Engineer: The target is a glycoside hydrolase from a Verrucomicrobiota bacterium.

Target sequence: MKKNITRETNQQSAAGDQLLTSPVRFEFESATAKAVGVAGTFNEWDPSVAGMHPDGEGRWVRELILPPGTYEYRFVVDGEWADDPRAIESTENPFGGRNAVLKVAAPTCDR

Starting minibinder: QSARRIIRGYLNQARAALPKGSRSDISREFIDNVIELTLERRDGRIIRLTALLANGERRTFELPQ

Backbone model:
């Protein structure tokens, strides 16, 4: 058993190539935004590489594979930073606003 | 997490804190030339950044409160 395999998420195949962590899914709801992105500690807070995709229901989504760890992020909505209104944990941003805190757990795979 | 990644992160965030007419002062080309960044903090907020460029020039940005 080489590649890590975790089951709880959807009982998919056991020996997958990286079943240790599911992609982190970011979501932002706005019916009026023309562009949304997510930026944070994982991408140098760079909004130019942070685009999210509209799903046709007024929701913007982006999936990222992130190693276990703690990350902070905000959304960029039509060129302006915005807090994540759904964040359960947040910290003050020294440039203003609040950073959402995202914790990606290490896998708990055991037999 | 090199110093360069940290500097770029601070400058990307500082750019958005500037008035819209001043954001071009922190262009991508500017960020790529910064070799050292000094931050002044007050009450948990960054109020001033001073960037040292590769050519020896220093630029200071005052952030709105």
């Amino acid at each position: 058993m080489k590649k890590n395999i975790t089951r709880e998420t959807n009982q998919q195949s056991a020996a997958g190539d990286q079943l240790l962590t599911s992609p982190v899914r970011f979501e932002f709801e706005s019916a009026t935004a023309k562009a949304v992105g997510v930026a944070g500690t994982f991408n140098e807070w760079d909004p130019s590489v942070a685009g999210m995709h509209p799903d046709g229901e007024g929701r913007w989504v982006r999936e990222l594979i992130l190693p276990p760890g703690t990350y902070e992020y905000r959304f960029v909505v039509d060129g302006e930073w915005a807090d994540d209104p759904r964040a359960i944990e947040s910290t003050e941003n020294p440039f203003g606003g609040r950073n959402a805190v995202l914790k990606v757990a290490a896998p708990t795979c055991d037999r | 997490q090199s110093a360069r990644r940290i500097i770029r992160g601070y400058l990307n965030q500082a750019r958005a804190a500037l008035p819209k007419g001043s954001r071009s002062d922190i262009s991508r080309e500017f960020i790529d030339n910064v070799i050292e960044l000094t931050l002044e903090r007050r009450d948990g907020r960054i109020i001033r950044l001073t960037a040292l460029l590769a050519n020896g020039e220093r630029r200071t940005f005052e952030l709105p409160q």

Analyst: Every structure and binding effect discussed here is computed, not measured.

Engineer: The first step is K to R at position 20, where the binder's lysine forms a salt bridge with target E80. What happens?

Analyst: The design ranks about the same, so the starting sequence remains the reference, our best so far. Arginine keeps the bridge and rests against E80, suggesting that either positive side chain serves here.

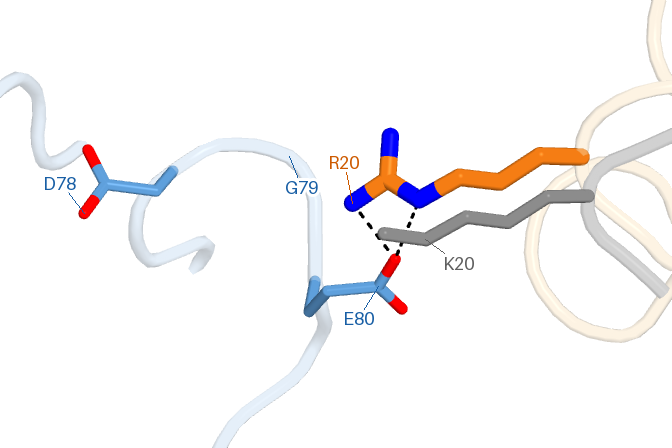
K to R at position 20 near target D78, G79 and E80, with the old side chain gray, the new one orange and target residues blue. Here and below, any dashes link polar atoms that lie close in one sampled model; the text goes by what most predictions agree on, which may be fewer bonds.

Engineer: Next come N to R at position 12 and I to S at position 31. N12 hydrogen-bonds to the backbone of target E44 and touches W45 and D46, while I31 has no lasting target contact.

Analyst: The pair scores far below the reference and is dropped. No reliable binding pose emerges. Arginine may not fit the asparagine's site, or serine may weaken the binder's fold, but the effects cannot be separated.

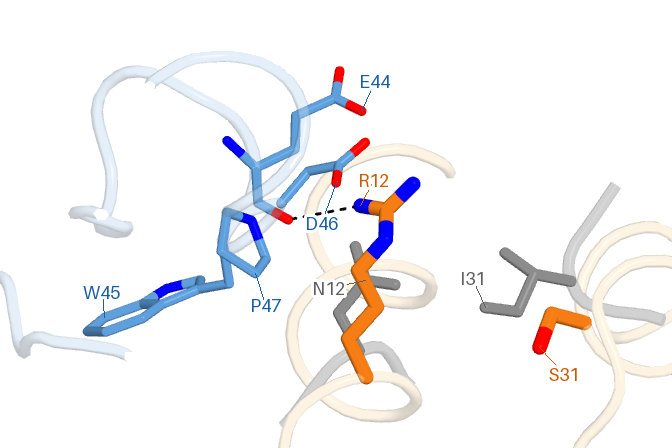
N to R at position 12 and I to S at position 31, with target E44, W45, D46 and P47.

Engineer: What about Q to V at position 13? This first-helix glutamine lies against target W45 and F95 and hydrogen-bonds to N93.

Analyst: That is predicted to impair binding severely, so Q13 stays. The variant's placement is uncertain, but valine is shorter, has no hydrogen-bonding side chain and suits helices less well, any of which could matter.

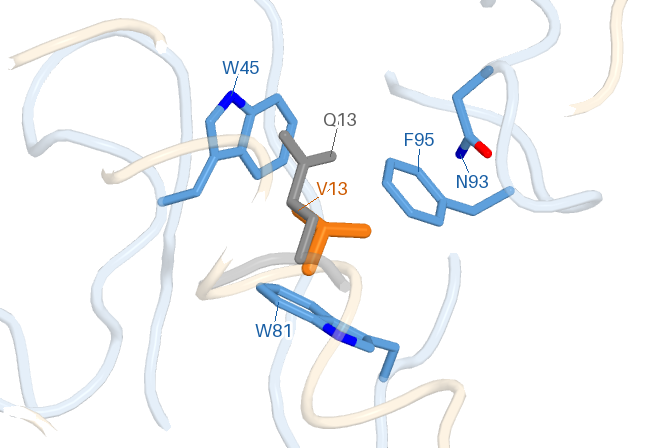
Q to V at position 13, with target W45, W81, N93 and F95.

Engineer: And A to V at position 14, where alanine touches target F95?

Analyst: It ranks far lower, and alanine is retained. There is no dependable pose to inspect, though a branched side chain may be too bulky so close to the ring.

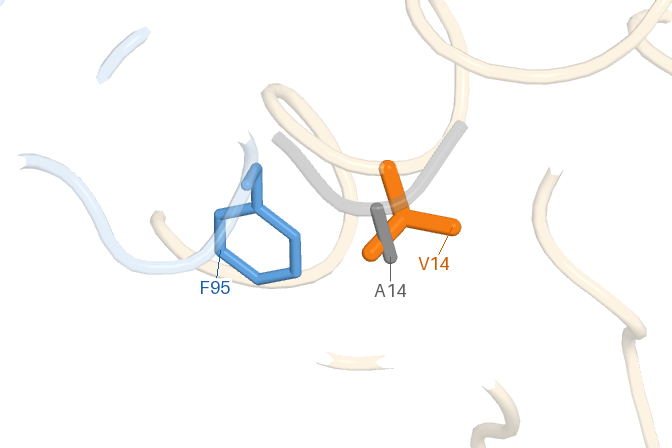
A to V at position 14, beside target F95.

Engineer: Binder G9 only grazes target E44 and W45. How does G to K at position 9 fare?

Analyst: It is expected to be a much weaker binder and is set aside. The prediction settles on no clear arrangement. Possibly the helix passes too close to the target here to accommodate lysine.

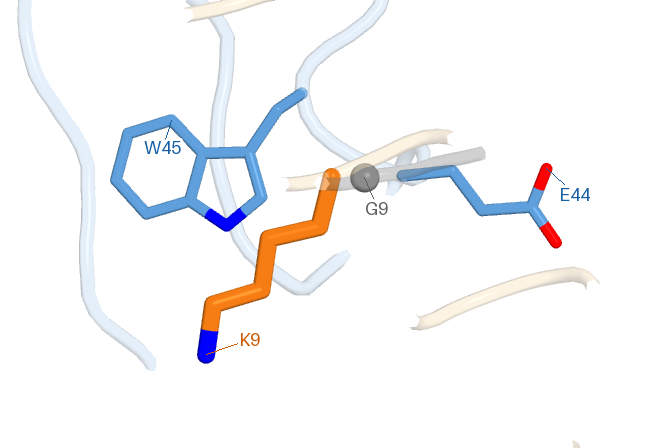
G to K at position 9, beside target E44 and W45.

Engineer: Binder A17 makes only slight contact with target F95. What does A to L at position 17 do?

Analyst: It is predicted to improve binding, and this design becomes the reference. Leucine lies against target W81 and F95, probably covering aromatic surface that alanine cannot reach. Binder Q13 also gains packing and a backbone hydrogen bond with target W81, and binder R23 gains a hydrogen bond to the backbone of target G79.

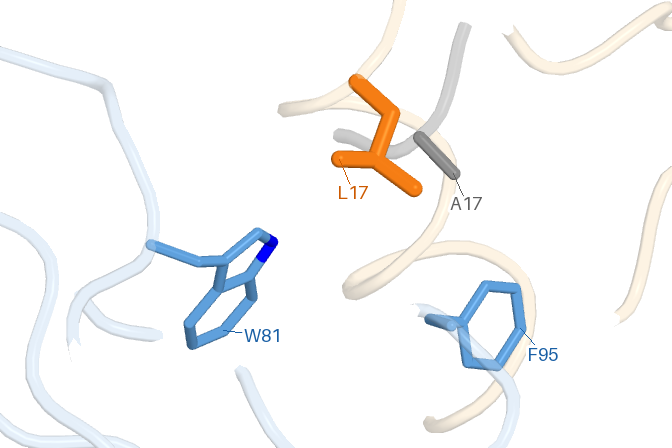
A to L at position 17, with target W81 and F95.

Engineer: Then R to Q at position 23, in the second helix? Besides that bond to G79, the arginine has a salt bridge with target E80.

Analyst: The replacement ranks worse, so R23 stays. Glutamine makes no persistent contact with the target, which suggests that arginine's charge and reach are useful here.

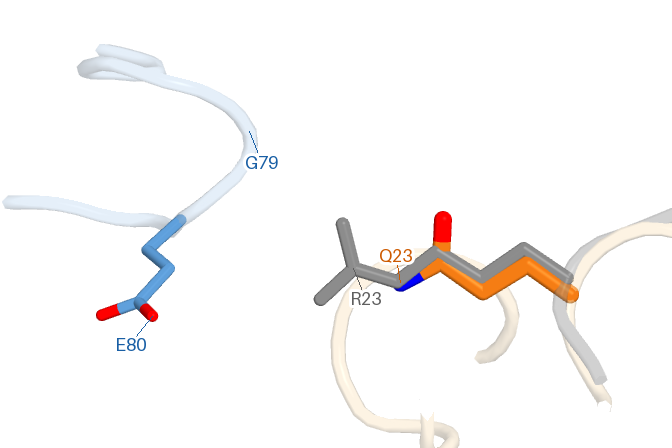
R to Q at position 23, with target G79 and E80.

Engineer: This step combines S to F at position 2 with K to R at position 20. S2 sits in a loop with no regular target contact, and K20 now only brushes target E80.

Analyst: Together they score above the reference, and both are carried forward. R20 forms a salt bridge with E80 and a hydrogen bond to the backbone of target D78, while F2 finds no steady partner. Those bonds may help, but the arginine alone makes no clear difference in the starting design, so neither replacement can take the credit.

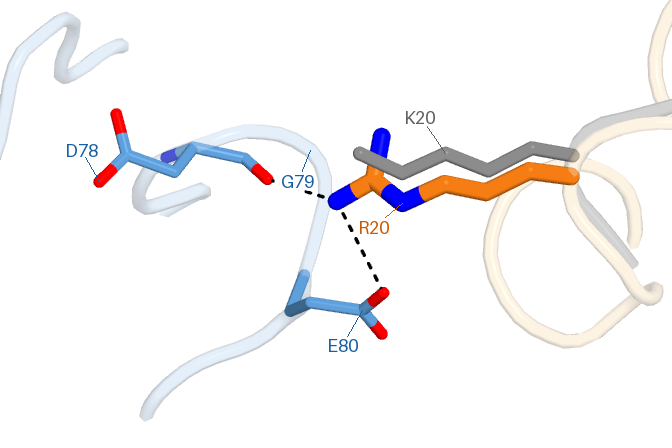
K to R at position 20, with target D78, G79 and E80.

Engineer: Now take L to F at position 17 with R to W at position 23. The leucine contacts target W81 and F95, and the arginine bonds to target G79 and E80.

Analyst: This design ranks far worse, and neither replacement is kept. F17 still meets both rings and binder A14 picks up contact with F95, but W23 has no stable hold on the target, and binder R20 loses its bond to target D78. The lost polar contacts plausibly contribute, though phenylalanine's bulk may too.

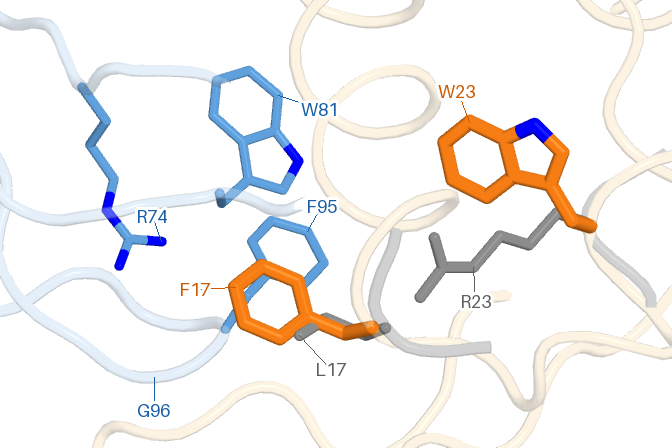
L to F at position 17 and R to W at position 23, with the old binder laid onto the new pose near target R74, W81, F95 and G96.

Engineer: What of L to D at position 17, starting from the same leucine against target W81 and F95?

Analyst: A much weaker binder is expected, so leucine remains. Aspartate hardly reaches either ring, and binder Q13 loses its hydrogen bond to target N93. A short, charged group is probably a poor match for this nonpolar surface.

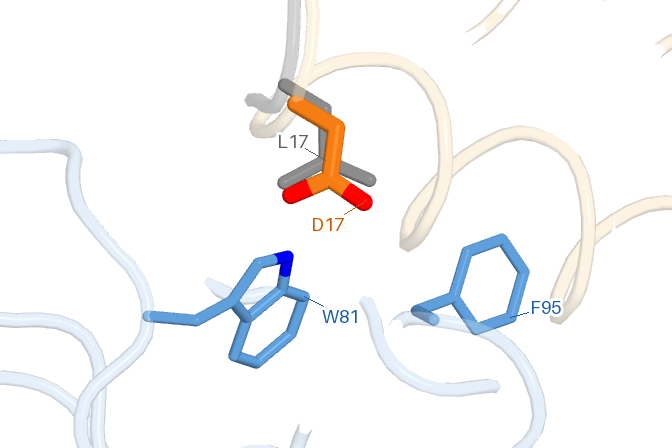
L to D at position 17, with target W81 and F95.

Engineer: How about G to P at position 9? The glycine still just skims target E44 and W45.

Analyst: It scores below the reference and is not adopted. Proline sits against both residues, but binder R5 loses its packing with E44. Taken with the lysine result, this suggests little room for a side chain, and proline may also strain the helix.

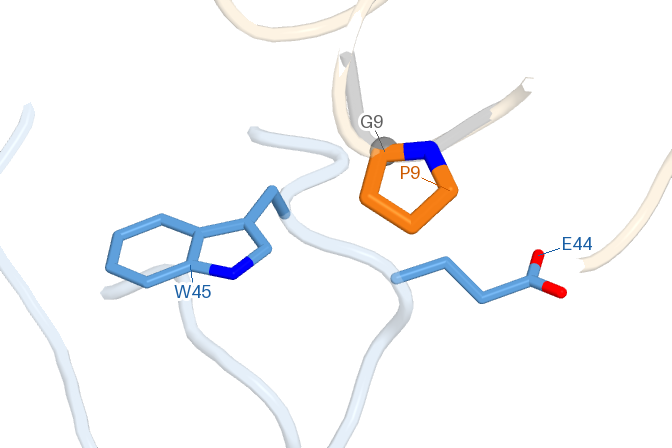
G to P at position 9, with target E44 and W45.

Engineer: Next is R to F at position 15, where the arginine has only a marginal contact with target D46.

Analyst: That is predicted to impair binding greatly, so R15 is retained. Phenylalanine has no consistent target contact. So small a change in contacts does not explain the size of the drop, although attraction to the acidic D46 may be involved.

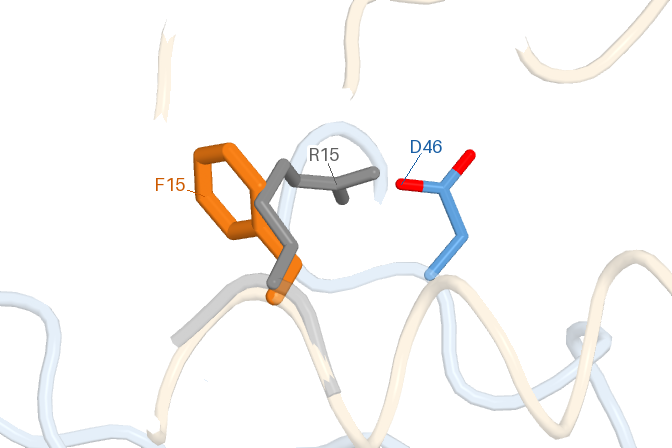
R to F at position 15, near target D46.

Engineer: And M in place of the leucine that contacts target W81 and F95, that is, L to M at position 17?

Analyst: It ranks lower, leaving the reference unchanged. The binder shifts, methionine touches F95 but not W81, and binder R5 gains a hydrogen bond to the backbone of target T41. Leucine's branched shape may fill this site better than a flexible, unbranched chain.

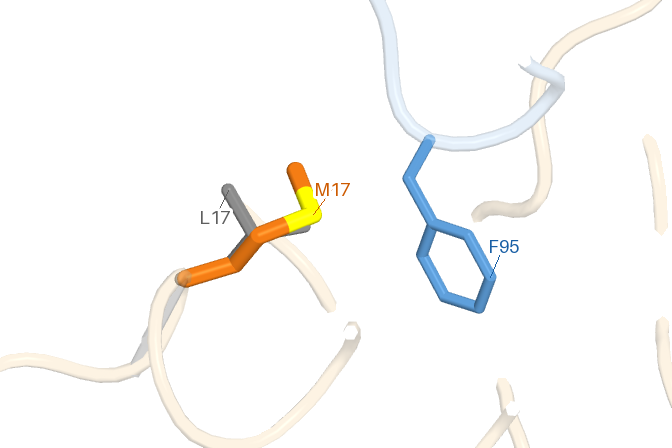
L to M at position 17 near target F95, with the old binder laid onto the new pose.

Engineer: Binder Y10 also rests on target F95. What follows from Y to N at position 10?

Analyst: The design is expected to be a weaker binder, and tyrosine stays. Asparagine still contacts F95, but a small amide probably offers it less favorable packing than an aromatic ring does.

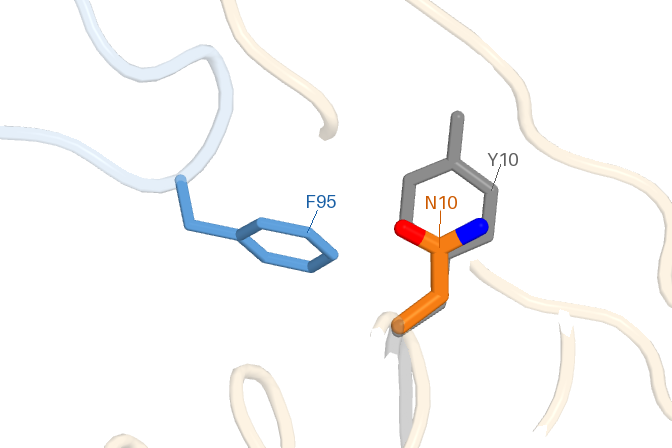
Y to N at position 10, beside target F95.

Engineer: What about A to L at position 16, where alanine sits against target W81?

Analyst: It ranks higher and becomes the reference. Leucine keeps W81 and extends to target P47 and V76, likely burying more nonpolar surface. Binder N12 also gains contact with target P47, and binder R45 with target F95.

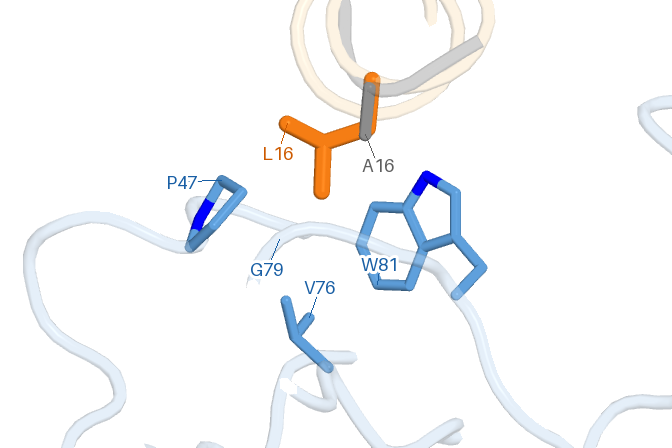
A to L at position 16, with target P47, V76, G79 and W81.

Engineer: Consider R to K at position 20 with L to I at position 49. R20 bonds to target D78 and E80, while L49, on a strand, lightly touches target F95.

Analyst: The pair scores about level with the reference, which is kept. Lysine only grazes E80, and isoleucine remains at the fringe of F95. Binder Q13 loses its bond to target N93, and binder R45 its packing on F95. These losses carry no clear cost, which the contacts do not explain.

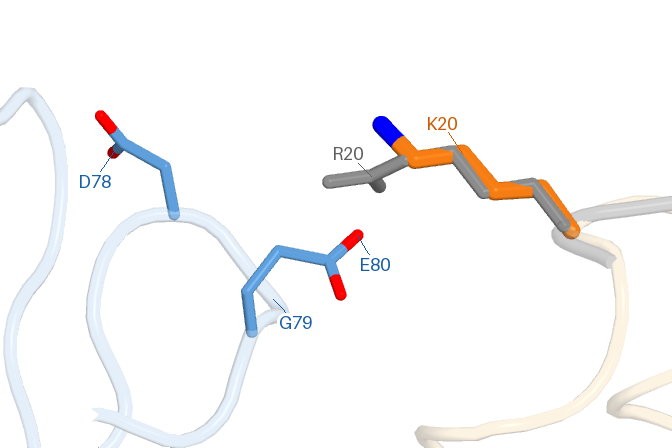
R to K at position 20, with target D78, G79 and E80.

Engineer: Which design is best overall?

Analyst: The one carrying S to F at position 2, A to L at positions 16 and 17, and K to R at position 20. It ranks far better than the start, and its interface is predicted with confidence.

Final sequence: QFARRIIRGYLNQARLLLPRGSRSDISREFIDNVIELTLERRDGRIIRLTALLANGERRTFELPQ

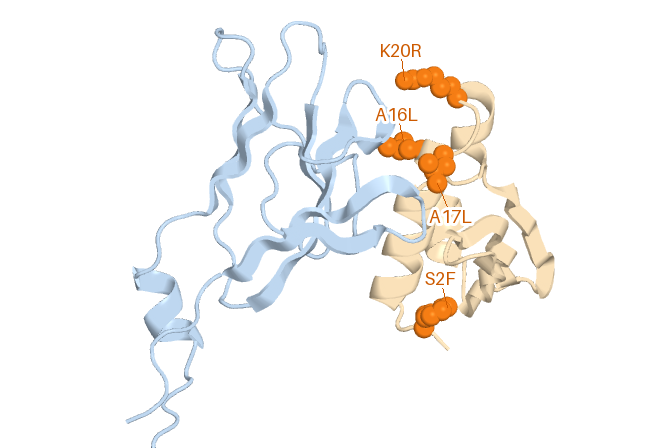
The whole final complex, with the target pale blue, the binder pale orange and side chains that differ from the start as orange spheres.

Engineer: So what does this target want from a binder?

Analyst: The predictions favor a helix that covers target W45, W81 and F95. On the binder, that means leucine at positions 16 and 17, tyrosine at 10, and glutamine at 13, which touches those rings while hydrogen-bonding to target N93. Binder N12 bonds to the backbone of target E44, binder I46 pairs with the backbone of target P94, and I46 and L63 both contact target F95, though no step isolates their contributions.

Around that patch, they favor positive side chains facing the target's acids: arginine at 23 for E80 and at 15 for D46, both forming salt bridges in the final model. Position 20 appears to accept arginine or lysine.

They disfavor lysine or proline in place of binder G9, valine at 13 or 14, asparagine at 10, aspartate or methionine at 17, and the uncharged replacements tried at 15 and 23. Extra nonpolar bulk is favored where it seems to have room, at 16 and 17, while positions 9 and 14 are best left small.